# Designing an antibody Fv against a HicA toxin

The target is a bacterial type II toxin-antitoxin system HicA family toxin.

Target sequence: MRMPRDISGSELTKLLNKFGYVSIRQTGSHIRLTTQQNGEHSITIPYHNPLRVGTLSAILADVANHLGFTKDELMRKLFEE

Starting design, numbered sequentially along each chain: VH: QVQLQESGPGLVKPSETLSLTCTVSGFSVDTRSLHWVRQAPGKGLEWLGVIYADGEIKYNTPFTSRLTISVDTSKNQFSLKLSSVTAADTAVYYCAREYVHYLDHWGQGTLVTVSS VL: EIVLTQSPDFQSVTPKEKVTITCRASQSVDNDLHWYQQKPDQSPKLLIKHASSLQSGIPSRFSGSGSGTDFTLTINSLEAEDAATYYCQQGWSDLYTFGQGTKLEIK

Co-folded model of the target and the binder:
């Protein structure tokens, strides 16, 4: 599937919970998530507004690399299941 | 609860502008891609266009010169204007909400008849 | 423009039979192919998303399959309430398109 245009950081936070990502810090504009699945990994994402396609793509590539998925595999697990 | 509702005049004269508003509740208009789709009587669904949450707009190719989509975030509404209408524009008009490339919620539709 | 061609245009079917409706895309749409049901005087209702994912609240007799250009909607044991028109829609392009529709009637 192609990259969606209307996924906010808050929605992505909820979706990433299935891979153990939980909030450890939030400012008014960003949220820091960490997981222990497949080792410790942390990401920081813009929280409220829809993510730009490039930003979402970069975050998903980073998460996919950590979890041992391709970006396409991660997208299917997040958006199709 | 997510709801979408179309409103506007049911009768429009040829050559005039068809104007419709979709009022949404249960979410903010600036958080989702929002679409217009129409269906001529006894015919299939025809996609008209989309306004993205960031305000960018795409129109179906045949409508680029006649169609305007706009949003009013203070009223939680988005709107359609179709200029220079003919009888071929008689249809039920739907607004719909997107999630990840599919339309998960639809309004109930409003019939617009183009007639002298 | 991505053209979606459904088959058949119309089918008269007996309850409890298996029904298969196809949608062929003029170019690959990956799995961005979705199915809707529309009953007379009602809005379309989402049935299947991303080729094969059943929407919440839709009966399990509905299923979808396919990827790329060839897609199938299946109703495993037709019920009288399934009399409707069915549409496929692609979301792979920024310019969405629908198939022409398949009307199912009960014999």
């Amino acid at each position: 599937m192609r990259m969606p245009r209307d996924i906010s950081g808050s929605e992505l936070t909820k979706l990433l919970n299935k891979f153990g990502y939980v909030s450890i810090r939030q400012t008014g504009s960003h949220i820091r998530l960490t997981t222990q699945q497949n080792g410790e990994h942390s990401i920081t994402i813009p929280y409220h507004n829809p993510l730009r396609v490039g930003t979402l793509s970069a975050i998903l590539a980073d998460v996919a690399n950590h979890l041992g998925f391709t970006k396409d595999e991660l997208m299917r697990k997040l958006f199709e299941e | 609860q997510v709801q979408l509702q179309e409103s506007g005049p049911g009768l429009v004269k040829p050559s005039e502008t068809l104007s419709l508003t979709c009022t949404v509740s249960g979410f903010s208009v600036d958080t989702r891609s929002l679409h217009w789709v129409r269906q001529a009587p006894g015919k299939g669904l025809e996609w008209l266009g989309v306004i993205y949450a960031d305000g960018e707009i795409k129109y179906n190719t045949p409508f680029t010169s006649r169609l305007t989509i706009s949003v009013d975030t203070s009223k939680n509404q988005f709107s359609l204007k179709l200029s220079s209408v003919t009888a071929a524009d008689t249809a039920v008009y739907y607004c719909a909400r997107e999630y990840v490339h599919y339309l998960d919620h639809w309004g109930q539709g409003t019939l617009v008849t183009v007639s002298s | 423009e991505i053209v979606l061609t459904q088959s058949p245009d119309f089918q008269s079917v007996t309850p409890k039979e298996k029904v298969t409706i196809t949608c062929r895309a003029s170019q690959s749409v990956d799995n961005d192919l979705h199915w809707y049901q529309q009953k007379p005087d009602q809005s379309p209702k989402l049935l299947i998303k991303h080729a094969s994912s059943l929407q919440s609240g839709i009966p399990s007799r509905f299923s979808g399959s396919g990827s790329g250009t060839d897609f199938t909607l299946t109703i495993n044991s037709l019920e009288a309430e399934d009399a409707a028109t069915y549409y496929c829609q692609q979301g792979w392009s920024d310019l969405y398109t629908f198939g022409q529709g398949t009307k199912l009637e009960i014999k």

All structures and binding outcomes here are computed predictions, untested by experiment.

## 1. Heavy-chain S33P

Heavy-chain Ser33 makes a backbone hydrogen bond to target Asp6. Is binding lost with S33P?

Result: No, predicted binding improves, and this becomes the running best. Pro33 rests against target Arg5 and Asp6, while heavy-chain Tyr99 gains a hydrogen bond to target Glu11. Proline's rigid ring may steady the loop.

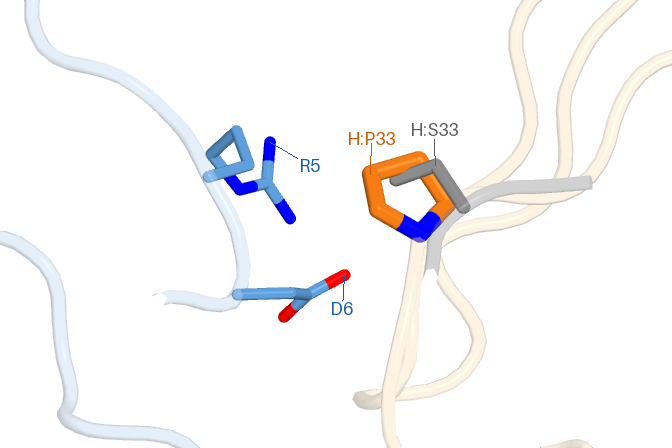
Heavy-chain S33P, with the old side chain gray, the new one orange and target Arg5 and Asp6 blue. These views use one predicted model apiece and draw its polar contacts as dashes; only those that persist from model to model count as bonds in the text.

## 2. Heavy-chain Y52E

Heavy-chain Tyr52 lies against target Arg5. Does binding get worse or better with Y52E?

Result: Far worse, the prediction says. Glu52 finds no lasting contact, and heavy-chain Asp54 loses its salt bridge to target Arg5. In this design, another acid apparently fails to repay the lost contacts.

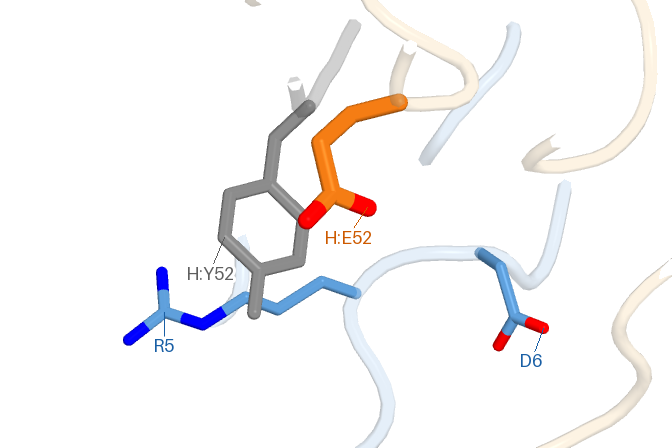
Heavy-chain Y52E with target Arg5 and Asp6.

## 3. Light-chain D30I/D94W

Light-chain Asp30 grazes target Met1, and light-chain Asp94 pairs with target Arg2. How does D30I/D94W affect complex formation?

Result: It is predicted to be strongly disfavoured. Neither new residue keeps hold of the target, and the binder shifts. Losing the salt bridge is a plausible cause, though neither substitution is tested alone.

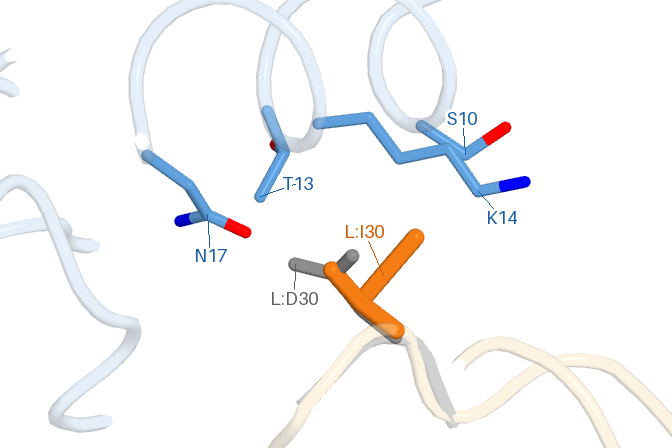
Light-chain D30I with target Ser10, Thr13, Lys14 and Asn17, the old binder overlaid on the new pose.

## 4. Light-chain H50I/W92Y

Light-chain His50 touches target Glu80, and the backbone of light-chain Trp92 hydrogen-bonds to target Arg2. Is binding lost with H50I/W92Y?

Result: Yes, predicted binding declines sharply. Ile50 touches target Met1, Phe79 and Glu80, and Tyr92 keeps the backbone bond. These contacts do not explain the decline, though heavy-chain Tyr99 also releases target Glu11.

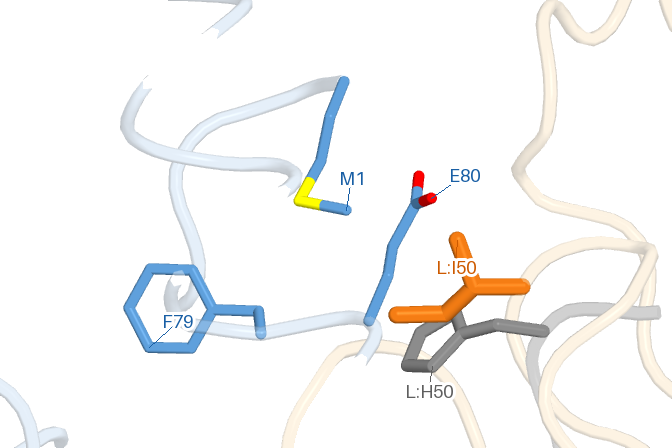
Light-chain H50I with target Met1, Phe79 and Glu80.

## 5. Heavy-chain V100A

Heavy-chain Val100 nestles against target Pro4 and Phe79. Is binding worse or better with V100A?

Result: It is expected to be much worse. Ala100 only brushes target Met1 and Pro4, and heavy-chain Tyr99 loses target Glu11. Alanine is probably too small to cover this hydrophobic patch.

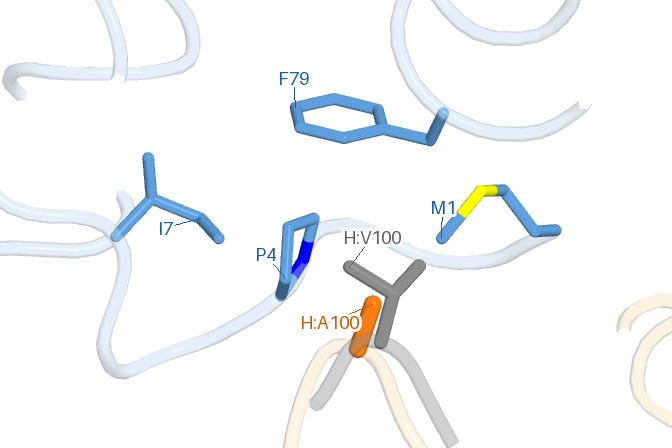
Heavy-chain V100A with target Met1, Pro4, Ile7 and Phe79.

## 6. Heavy-chain Y99T / light-chain D30L

Heavy-chain Tyr99 contacts target Ile7 and hydrogen-bonds to target Glu11, while light-chain Asp30 skims target Met1. What does Y99T/D30L do to complex formation?

Result: It is predicted to be heavily disfavoured. No reliable bound arrangement emerges, so new contacts cannot be read. Threonine may be too short to reach target Glu11, but either substitution could be responsible.

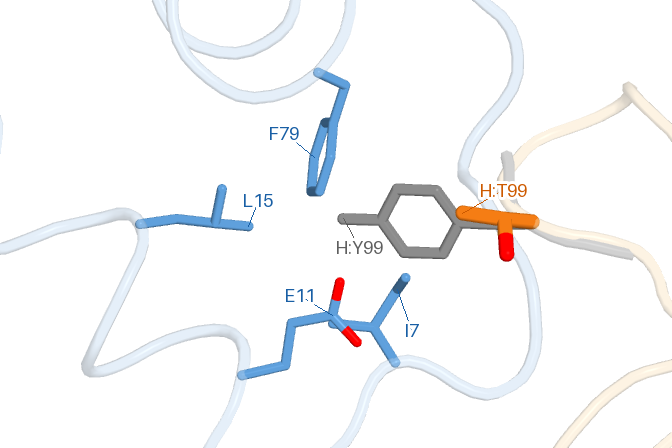
Heavy-chain Y99T overlaid on the earlier pose, with target Ile7, Glu11, Leu15 and Phe79.

## 7. Heavy-chain P33H / light-chain D94E

Heavy-chain Pro33 sits against target Arg5 and Asp6, and light-chain Asp94 pairs with target Arg2. Is binding lost with P33H/D94E?

Result: Yes, modelled binding falls steeply. The binder docks differently: His33 touches target Arg52 and Gly54 and hydrogen-bonds to target Thr55, while Glu94 pairs with target Arg52. One or both larger side chains may fit the original site poorly.

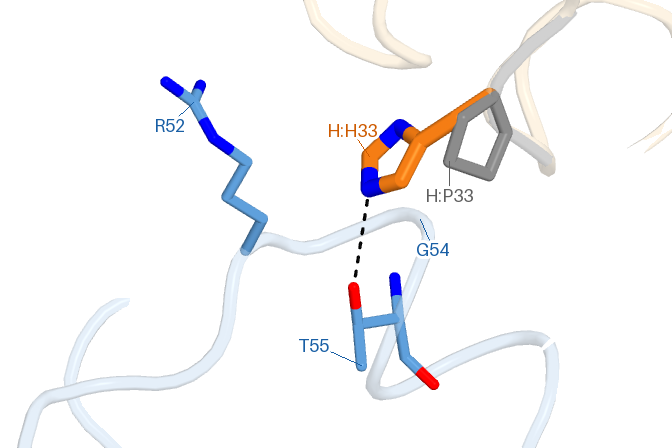
Heavy-chain P33H with target Arg52, Gly54 and Thr55, the old binder overlaid on the new pose.

## 8. Light-chain G91M

The backbone of light-chain Gly91 hydrogen-bonds to target Arg2. Does G91M make binding worse or better?

Result: Much worse, by prediction. Met91 loses that bond and scarcely reaches the arginine, and heavy-chain contacts with target Asp6 and Glu11 also drop away. Adding a side chain probably displaces the backbone.

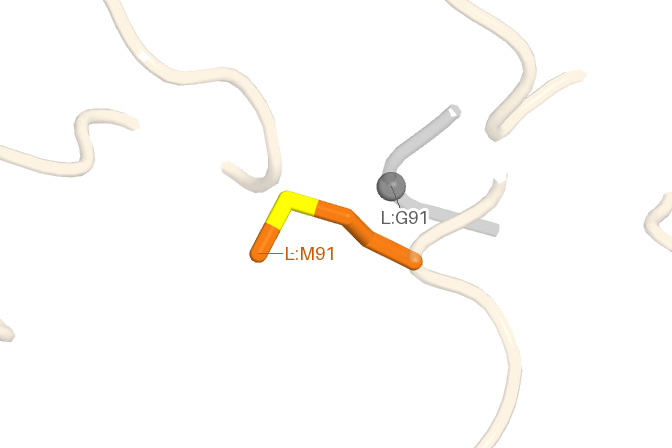
Light-chain G91M, with no target residue near enough to draw.

## 9. Heavy-chain Y99R/H101N

Heavy-chain Tyr99 meets target Ile7 and Glu11, and heavy-chain His101 leans on target Arg2. How does complex formation fare with Y99R/H101N?

Result: It is predicted to be favoured, and both substitutions join S33P in the running best. Arg99 forms salt bridges with target Asp6 and Glu11, while Asn101 hydrogen-bonds to the backbone and side chain of target Arg2. The backbone of heavy-chain Val100 also gains a bond to target Asp6. These gains probably outweigh two backbone bonds lost elsewhere, though neither substitution can take sole credit.

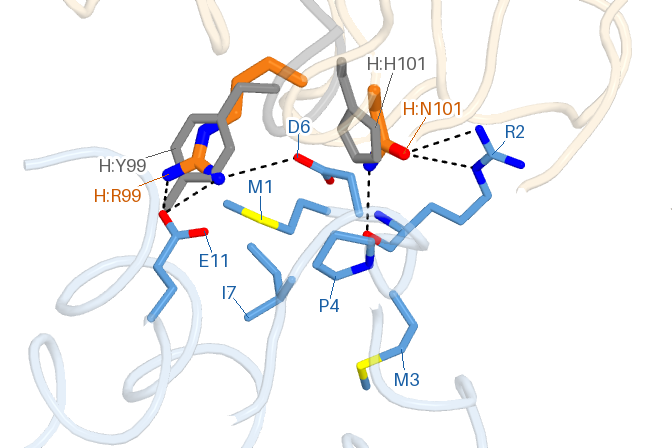
Heavy-chain Y99R/H101N with target residues including Arg2, Asp6, Ile7 and Glu11.

## 10. Heavy-chain R32Y/Y52H

Heavy-chain Arg32 now forms a salt bridge with target Asp6, and heavy-chain Tyr52 still touches target Arg5. Is binding lost with R32Y/Y52H?

Result: Yes, predicted binding drops greatly, and the binder cannot be placed with confidence. The missing charge pair may matter, but this step cannot separate the substitutions.

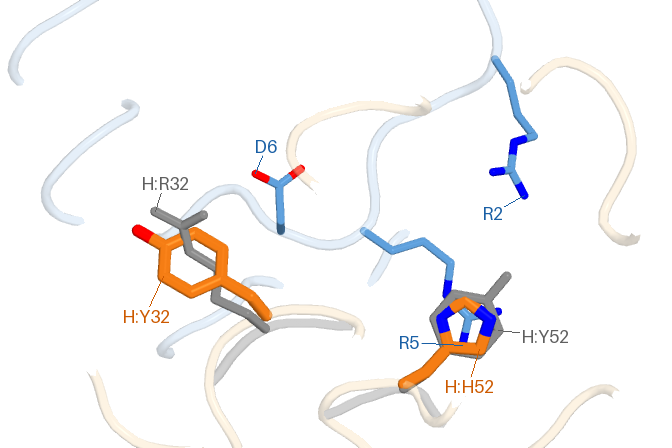
Heavy-chain R32Y/Y52H overlaid on the earlier pose, with target Arg2, Arg5 and Asp6.

## 11. Heavy-chain R32Y

Heavy-chain Arg32 lies against target Asp6 and pairs with its charge. Is binding worse or better with R32Y alone?

Result: It is predicted to be far worse, again with no dependable placement. This substitution suffices for the damage, probably because neutral tyrosine cannot replace the salt bridge.

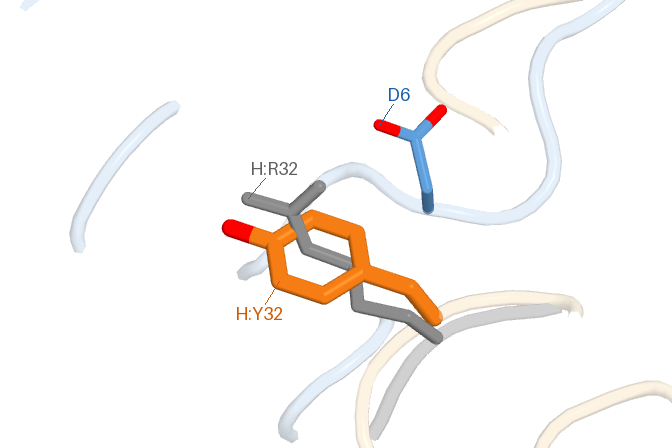
Heavy-chain R32Y overlaid on the earlier pose, with target Asp6.

## 12. Heavy-chain N101K / light-chain D32I

Heavy-chain Asn101 and light-chain Asp32 both hydrogen-bond to the backbone of target Arg2, and the aspartate also touches target Met1. What happens to complex formation with N101K/D32I?

Result: It is predicted to be strongly disfavoured, leaving the contacts uncertain. Isoleucine's side chain cannot hydrogen-bond, and lysine may repel target Arg2, so either could contribute.

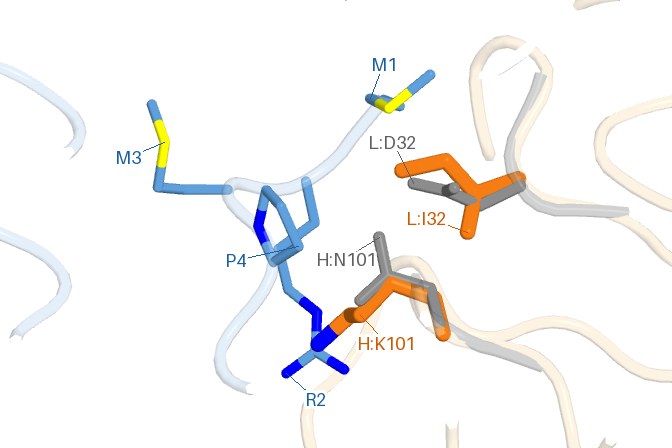
Heavy-chain N101K and light-chain D32I overlaid on the earlier pose, with target Met1 through Pro4.

## 13. Heavy-chain R32N / light-chain S93D

Heavy-chain Arg32 pairs with target Asp6, while light-chain Ser93 just brushes target Arg2. Is binding lost with R32N/S93D?

Result: Yes, computed binding declines severely, and no trustworthy complex emerges. Step 11 makes the loss of arginine the likelier cause, although S93D may contribute.

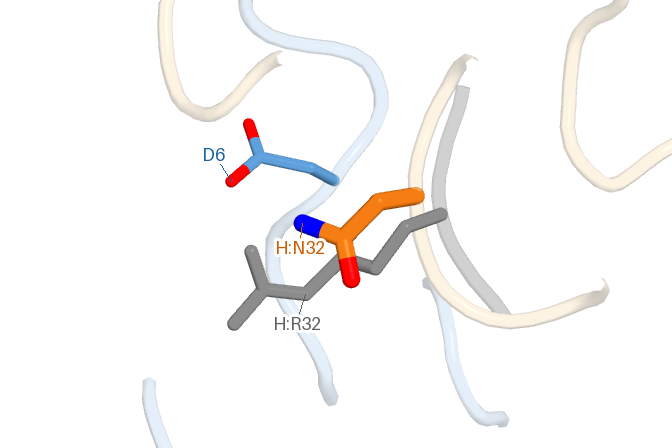
Heavy-chain R32N overlaid on the earlier pose, with target Asp6.

## 14. Heavy-chain Y52E / light-chain S53K

Heavy-chain Tyr52 rests on target Arg5, and light-chain Ser53 hydrogen-bonds to the backbone of target Glu80. Does binding get worse or better with Y52E/S53K?

Result: Better, the prediction says, and both enter the running best. Lys53 lies against target Glu80, where its positive charge may help. Glu52 only grazes target Arg5, which trades salt bridges with heavy-chain Asp54 and Glu56 for one with light-chain Asp94. Since Y52E fares badly in step 2, its effect may depend on S53K or the step 9 substitutions.

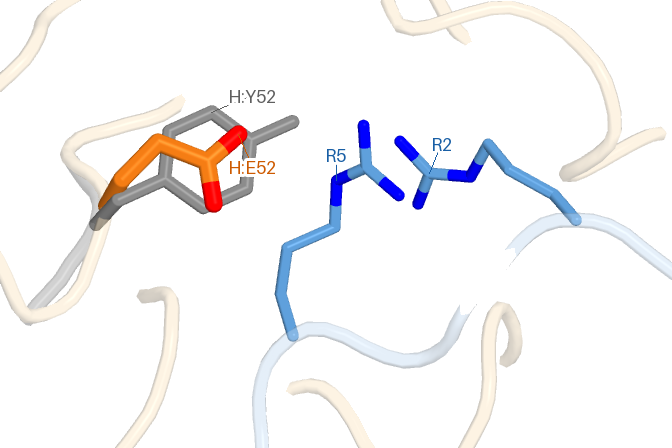
Heavy-chain Y52E with target Arg2 and Arg5.

## 15. Light-chain H50I

Light-chain His50 contacts target Met1 and Glu80. How does H50I alone affect complex formation?

Result: It is predicted to be strongly disfavoured, and the binder has no reliable position. Together with step 4, this suggests that a flat, polar ring suits this partly charged spot better than a branched hydrocarbon.

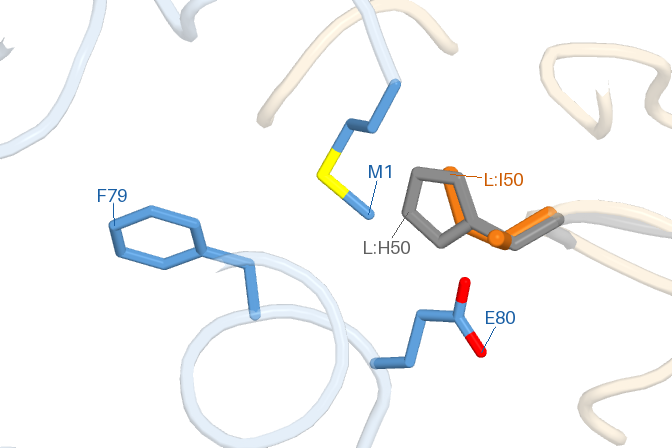
Light-chain H50I overlaid on the earlier pose, with target Met1, Phe79 and Glu80.

## The overall best and its lessons

The overall best, from step 14, carries heavy-chain S33P/Y52E/Y99R/H101N and light-chain S53K. Its interface is confidently modelled, and its predicted binding is far better than the starting design's.

Final design: VH: QVQLQESGPGLVKPSETLSLTCTVSGFSVDTRPLHWVRQAPGKGLEWLGVIEADGEIKYNTPFTSRLTISVDTSKNQFSLKLSSVTAADTAVYYCARERVNYLDHWGQGTLVTVSS VL: EIVLTQSPDFQSVTPKEKVTITCRASQSVDNDLHWYQQKPDQSPKLLIKHASKLQSGIPSRFSGSGSGTDFTLTINSLEAEDAATYYCQQGWSDLYTFGQGTKLEIK

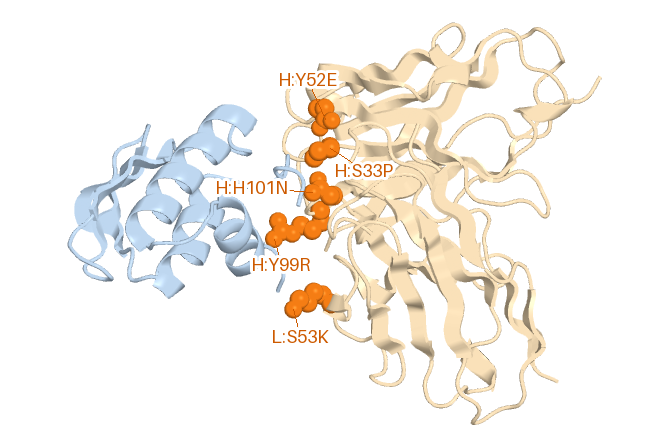
The final complex, with the target pale blue, the binder pale orange and substituted side chains as orange spheres.

The predictions favour a binder that grips the target's N-terminal stretch with matching charges. Heavy-chain Arg32 and Arg99 meet target Asp6, with Arg99 also reaching target Glu11. Light-chain Asp94 pairs with target Arg2 and Arg5, and heavy-chain Glu98 adds another salt bridge to target Arg2. That arginine's backbone takes hydrogen bonds from short polar side chains, heavy-chain Asn101 and light-chain Asp32.

They also favour a close fit: rigid proline at heavy-chain 33, hydrophobic valine at heavy-chain 100 and glycine at light-chain 91. Beside target Glu80, light-chain His50 is preferred to isoleucine, while light-chain Lys53 is supported only together with heavy-chain Glu52.

The predictions argue most directly against removing the charge of heavy-chain Arg32, shrinking heavy-chain Val100, adding bulk at light-chain Gly91 or replacing light-chain His50 with isoleucine. Heavy-chain Y52E calls for caution, since it succeeds only in the company of later substitutions.